HypA is a metallochaperone that helps deliver nickel to maturing hydrogenases, and the version targeted here came from an unclassified member of the Gemmatimonadota. Its site for the binder, a 124-residue nanobody, comprised a group of strands, neighbouring helical residues and an acidic stretch near the C-terminus.

Target sequence: MHELSIALEISRLAEERLGRGGLQDLVTVGLEVGNDSGVEAHNLQFCLEALLAPPFRARPLMQLVEGDALRITFLEVDDEHSDDRAA

Starting nanobody: QVQLVESGGGLVQAGGSLRLSCAASGRTFSLAAMGWFRQAPGKEREFVAAIKLRRGTTYYADSVKGRFTISRDNAKNTVYLQMNSLKPEDTAVYYCAAKTISLGPRSAEKYEYWGQGTQVTVSS

Computed backbone of the complex, before any changes:
């Protein structure tokens, strides 16, 4: 229903987990999207692709699952200095 | 929600080779990186190798570069550590580890899931 609002929250949570400025290094955000979650997966993907478009360089990757799950499952970043960043 | 099982450890002569395996099960879609750490008696756990699971980028401790190779088989949710030119100094318990955020691939404290370890003993 409100996939844009959900995409904004996903982006906020990803940055919180990566630390300030961490979305710049983000390459992939992994998601589980349940078939009973109330979220239309292709709409959510479209919203995330728009929010993570350049100057960001990340893409969503969704696993469709049974049930009502809607969550970030992994975050992949691209830099050699990731050991210096807060987790 | 993720379980890691190491295998392939054992006794090997110096100069020999051994391949360790780490099979992941459970919520494996959630994994972003996997790695190997080792601990010899009386020493702190040290980083050996890591791989980012989607990009394939690899990381190695200086002490193993050129001798060890980490690789992955995503279809089997398994990573491997090929250990060549083994030395007595490589003797340790080797632990597989995994994490859902690929940040900090060398830092043991950032790994969320750990196997029980497999013993590698290199005799002279």

All structures were predicted, and the binding outcomes were computed from them rather than measured. Numbering runs sequentially along each chain, without an antibody scheme. Every substitution was made in the nanobody, and each variant was built from and compared with the incumbent, the best design so far.

## Variant 1: position 29

Consider p.Phe29Tyr, which left predicted binding about the same. In CDR1, phenylalanine had rested against target Leu61, Gln63, Thr73 and Phe74. Tyrosine kept Gln63 and hydrogen-bonded to target Glu32, but packing was lost here and elsewhere, perhaps cancelling the gain. The starting design remained the incumbent.

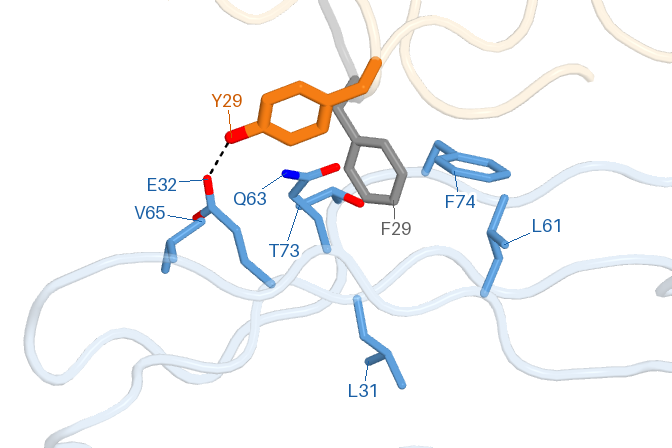
Close-up of p.Phe29Tyr, with the old side chain gray, the new one orange and target residues including Glu32, Gln63 and Phe74 blue. Dashes in these pictures mark polar contacts in a single prediction; the text counts only contacts that most of the models share.

## Variant 2: positions 101 and 103

The pair p.Ile101Leu + p.Leu103Ile probably impaired binding, according to the prediction. In CDR3, Ile101 had touched target Leu75, and Leu103 target Val77, Ser82 and Arg85. The variant could not be placed reliably. Altered branching may have spoiled the fit, but neither substitution could be blamed alone.

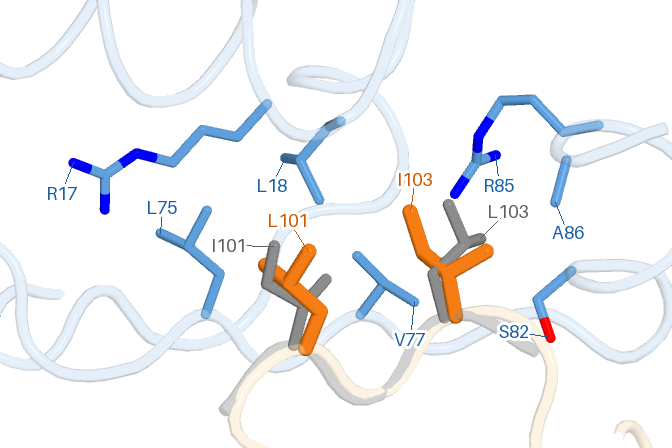
The p.Ile101Leu + p.Leu103Ile substitutions with target Leu75, Val77, Ser82 and Arg85.

## Variant 3: positions 103 and 110

The p.Leu103Phe + p.Lys110Phe variant was expected to bind less avidly than the incumbent. Aromatic rings replaced the leucine beside target Val77 and a CDR3 lysine that only grazed target Asp83, Ala86 and Ala87. No dependable binding arrangement emerged to show which ring mattered.

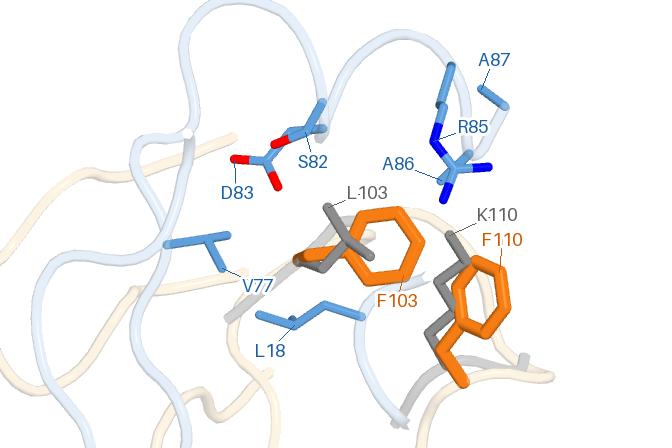
The p.Leu103Phe + p.Lys110Phe substitutions with target Val77, Asp83 and Ala86.

## Variant 4: position 31

All told, p.Leu31His was predicted to bind more weakly. This CDR1 leucine had merely brushed target Phe74, and the histidine variant's placement was uncertain. So slight a contact did not explain the loss.

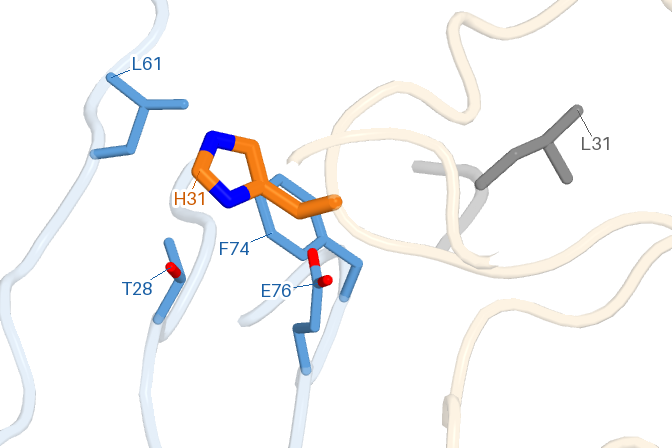
The p.Leu31His variant laid onto the earlier design's pose, with target Thr28, Leu61 and Phe74.

## Variant 5: position 55

Against the incumbent, p.Arg55Lys was computed to be roughly equivalent. In CDR2, lysine preserved the salt bridge to target Asp78 and the backbone hydrogen bond to target Glu76. Losing the contact with target Val27 apparently cost little.

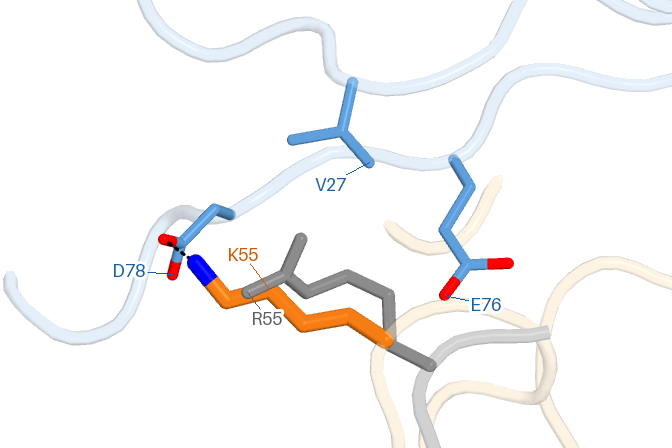
Close-up of p.Arg55Lys with target Val27, Glu76 and Asp78.

## Variant 6: position 102

The prediction marked p.Ser102Gly as a large setback. This CDR3 serine had paired its backbone with that of target Leu75, leaned on Glu76 and hydrogen-bonded to the Val77 backbone. The variant had no convincing pose. Glycine can still form backbone bonds, but its flexibility and lack of a side chain may have unsettled the pairing.

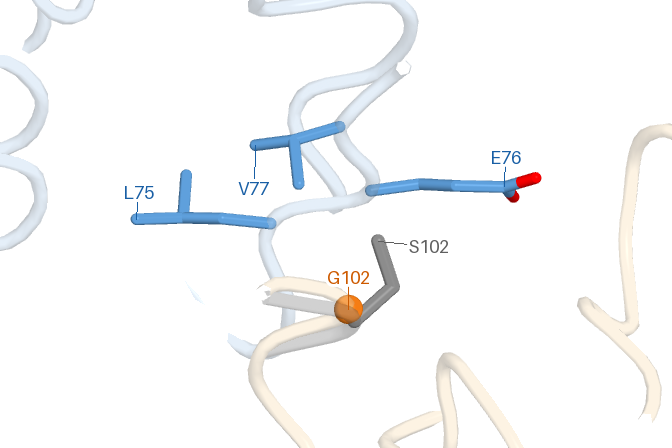
Close-up of p.Ser102Gly with target Leu75, Glu76 and Val77.

## Variant 7: position 54

Consider p.Arg54Val, which helped predicted binding. The CDR2 arginine had lain against target Leu61 and Phe74. Valine kept Phe74 and met target Glu76 through packing and a backbone hydrogen bond, although binder Arg55 and Leu103 shed some contacts. The shorter side chain may have suited the loop as it then stood. This variant became the incumbent.

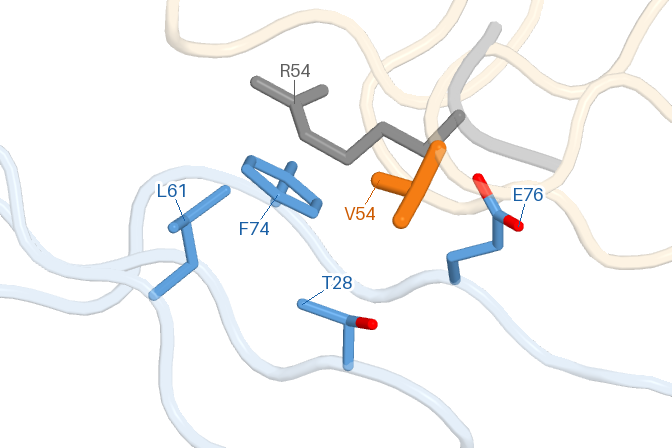
Close-up of p.Arg54Val with target Leu61, Phe74 and Glu76.

## Variant 8: position 57

As modelled, p.Thr57Ile probably made no real difference to binding. The CDR2 threonine had no consistent partner, whereas isoleucine reached target Ser82. That added contact brought no clear benefit, and threonine stayed.

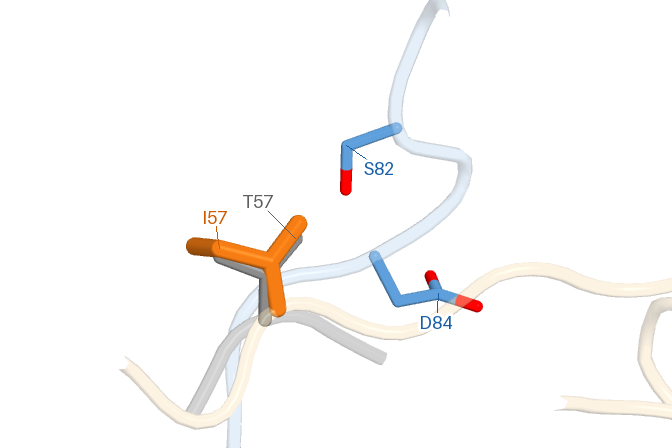
Close-up of p.Thr57Ile with target Ser82 and Asp84.

## Variant 9: position 55

The p.Arg55Ile variant was expected to bind more avidly than the incumbent. By now, binder Arg55 sat near the similarly charged target Arg57. Isoleucine kept the contact with target Val27 and the backbone bond to Glu76, and settled against Glu76 and Asp78. Binder Ser102 also gained a hydrogen bond to target Glu76. Closer packing and less repulsion plausibly contributed, and Ile55 was carried forward.

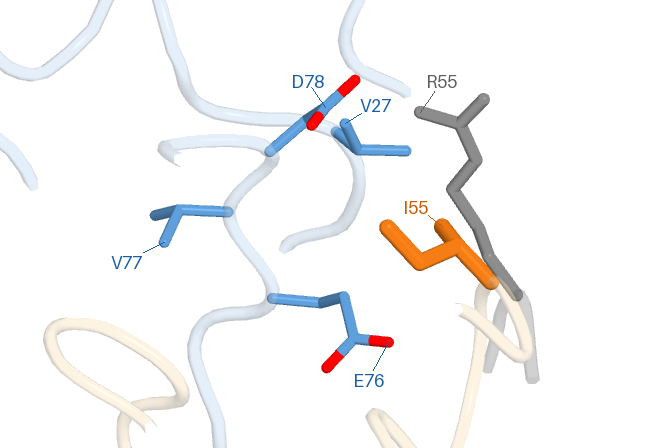
Close-up of p.Arg55Ile with target Val27, Glu76 and Asp78.

## Variant 10: positions 56 and 103

Taken together, p.Gly56Asp + p.Leu103Arg gave stronger predicted binding. Leu103 had rested on target Val77 and Asp79, while arginine formed salt bridges with target Asp25 and Asp79. In CDR2, Gly56 had lacked a stable contact, and aspartate only skimmed target Ala86. Arginine suited its acidic surroundings, but this comparison could not divide the credit. Both substitutions entered the incumbent.

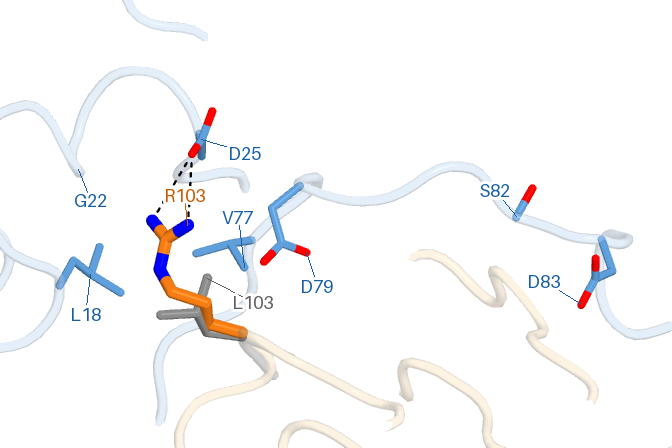
Close-up of p.Leu103Arg with target Asp25, Val77 and Asp79.

## Variant 11: position 59

Set beside the incumbent, p.Tyr59Asn was about equal in predicted binding. The CDR2 tyrosine had lain against target His81 and Ser82, while asparagine made only glancing contact with the target from Glu80 to Asp83. The ring's packing seemed dispensable, though Tyr59 stayed.

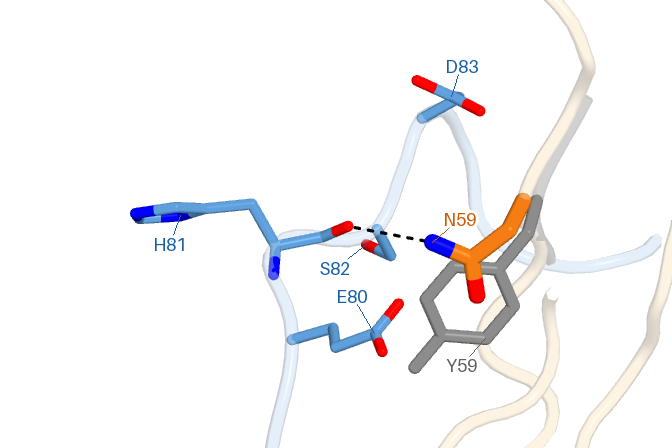
Close-up of p.Tyr59Asn with target Glu80, His81, Ser82 and Asp83.

## Variant 12: position 54

In the prediction, p.Val54Ser was likely a wash. Serine gave up valine's contact with target Phe74 and added hydrogen bonds to target Thr28 and Glu76. Elsewhere, binder Phe29 and Arg103 gained packing while Ile55 lost its backbone bond. These exchanges may have balanced, and valine was retained.

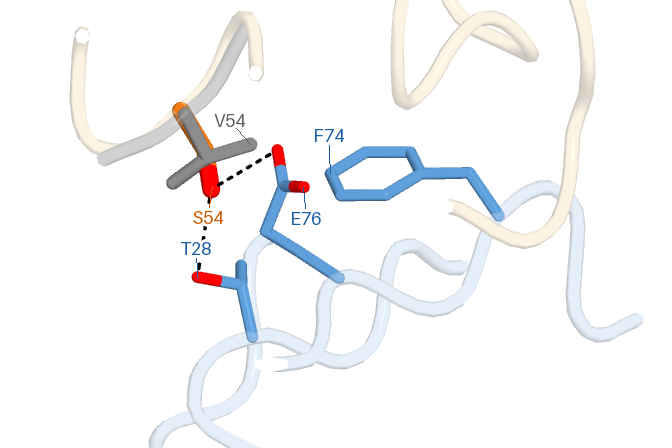
Close-up of p.Val54Ser with target Thr28, Phe74 and Glu76.

## Variant 13: position 101

Consider p.Ile101His, which greatly hurt predicted binding. Isoleucine had nestled against target Leu75, whereas histidine scarcely reached Leu75 or target Arg17. A flat, polar ring was probably a poor replacement for an aliphatic side chain at this hydrophobic contact.

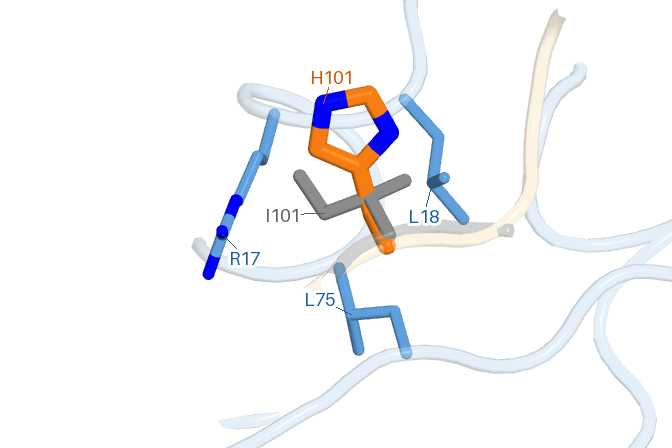
Close-up of p.Ile101His with target Arg17, Leu18 and Leu75.

## Variant 14: position 52

As modelled, p.Lys52Asn probably impaired binding severely. The CDR2 lysine had hydrogen-bonded to the backbone of target Val77 and formed a salt bridge with Asp79. The variant yielded no trustworthy pose. Short, neutral asparagine presumably lacked the reach and charge for these interactions.

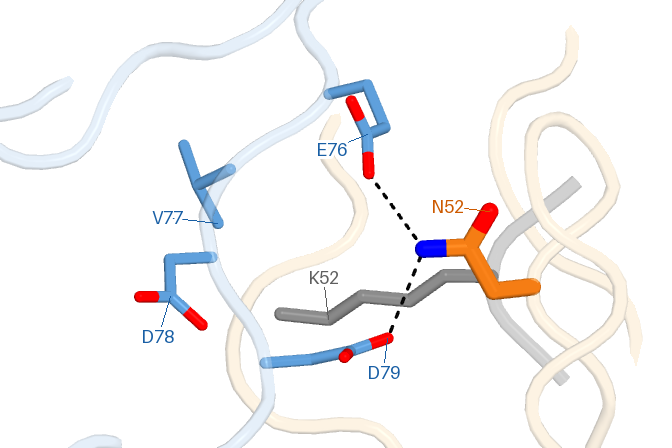
Close-up of p.Lys52Asn with target Val77, Asp78 and Asp79.

## Variant 15: position 103

The p.Arg103Leu variant was expected to bind much as the incumbent did. Restoring leucine exchanged the salt bridges to target Asp25 and Asp79 for packing against Val77 and Asp79. The bridges therefore seemed unnecessary for the earlier paired gain, hinting at a role for binder Asp56 that its faint contact did not explain. Arg103 stayed.

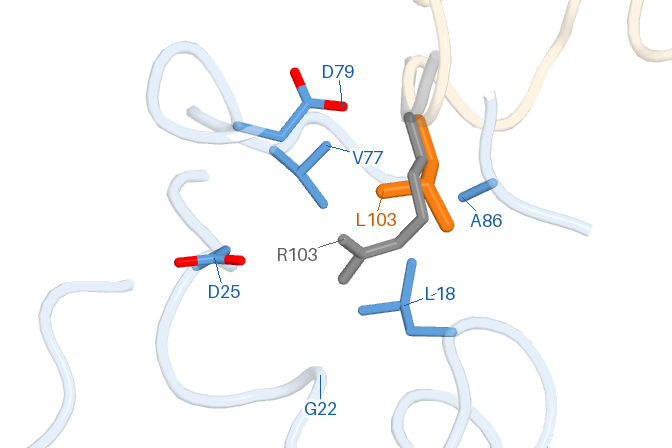
Close-up of p.Arg103Leu with target Asp25, Val77 and Asp79.

## Variant 16: position 106

Overall, p.Arg106Gly was predicted to bind about as well as the incumbent. The CDR3 arginine had formed a salt bridge with target Asp83, and glycine made no lasting contact. Salt bridges often contribute little when water competes for the charges, which may have applied here. The incumbent stood.

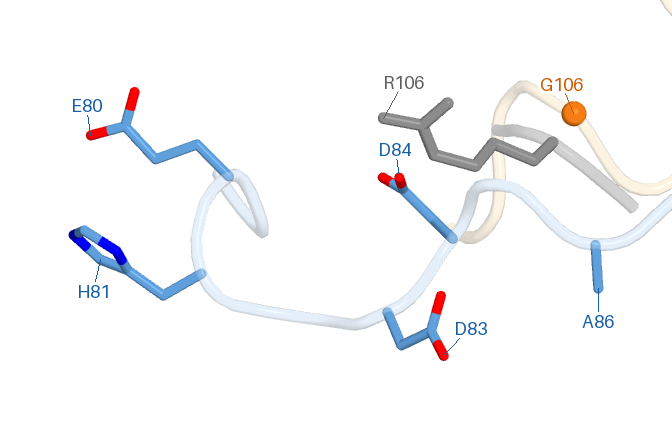
Close-up of p.Arg106Gly with target His81, Asp83 and Asp84.

## Variant 17: positions 29 and 102

Compared with the incumbent, p.Phe29Trp + p.Ser102Arg was computed to bind far more weakly. Phe29 had covered target Gly30, Leu61, Met62, Gln63, Thr73 and Phe74, while Ser102 had hydrogen-bonded to target Leu75, Glu76 and Val77. The variant could not be positioned with confidence. Either larger side chain might have crowded the interface.

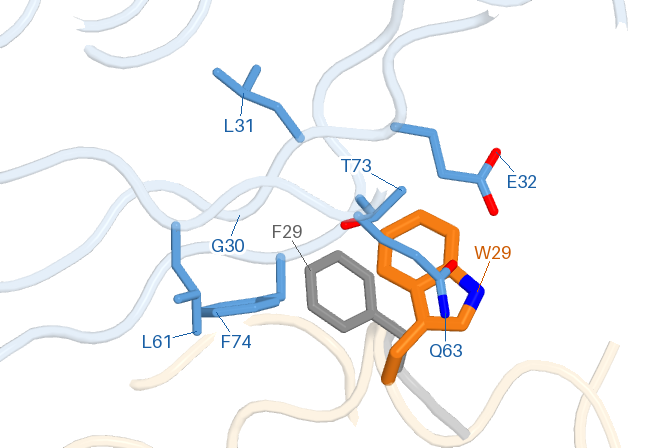
The p.Phe29Trp substitution, with the variant laid onto the earlier design's pose, beside target Leu61, Gln63 and Phe74.

## Variant 18: position 54

The prediction made p.Val54Arg a likely draw. Arginine touched target Phe74 and Glu76 as valine had, though the backbone bonds from binder positions 54 and 55 to Glu76 disappeared. Valine stayed, but its earlier advantage seemed to depend on the surrounding sequence, which had since changed.

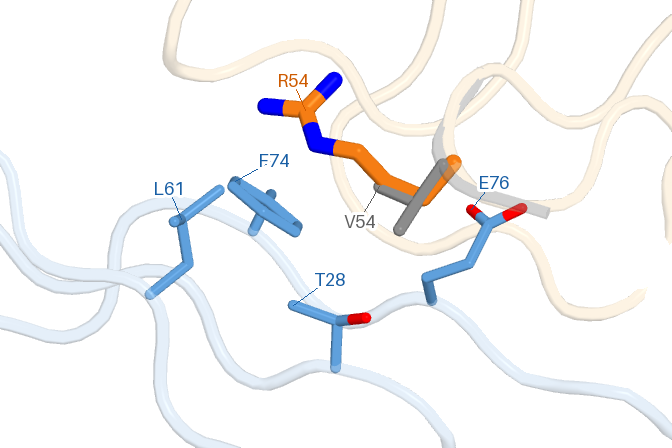
Close-up of p.Val54Arg with target Leu61, Phe74 and Glu76.

## What the predictions favored

The best design carried p.Arg54Val + p.Arg55Ile + p.Gly56Asp + p.Leu103Arg. It was predicted to bind far better than the start, with a confidently modelled interface.

Final nanobody: QVQLVESGGGLVQAGGSLRLSCAASGRTFSLAAMGWFRQAPGKEREFVAAIKLVIDTTYYADSVKGRFTISRDNAKNTVYLQMNSLKPEDTAVYYCAAKTISRGPRSAEKYEYWGQGTQVTVSS

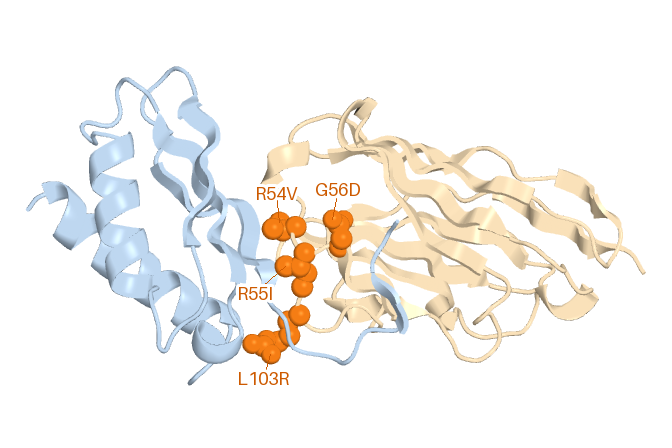
The whole final complex, with the target pale blue, the binder pale orange and side chains that differ from the start as orange spheres.

The predictions favored a binder anchored along the target strand from Phe74 to Val77. Binder Thr100 and Ser102 paired with the backbone of target Leu75, supported by an aliphatic isoleucine at binder position 101 and a long, positive lysine at 52. Binder Phe29 covered the adjoining strand surface, where tyrosine was also tolerated.

At binder position 55, hydrophobic isoleucine was preferred to arginine despite the nearby acidic residues. Position 54 ultimately accepted valine, serine or arginine, and 103 accepted leucine or arginine alongside Asp56. The ring at 59 and the charge at 106 were each dispensable.

The predictions argued against histidine at binder positions 31 or 101, asparagine at 52 and glycine at 102. They also disfavored, as pairs, changed branching at 101 and 103, phenylalanines at 103 and 110, and extra bulk at 29 and 102. They favored preserving the strand pairing and refining the packing beside it over simply adding salt bridges.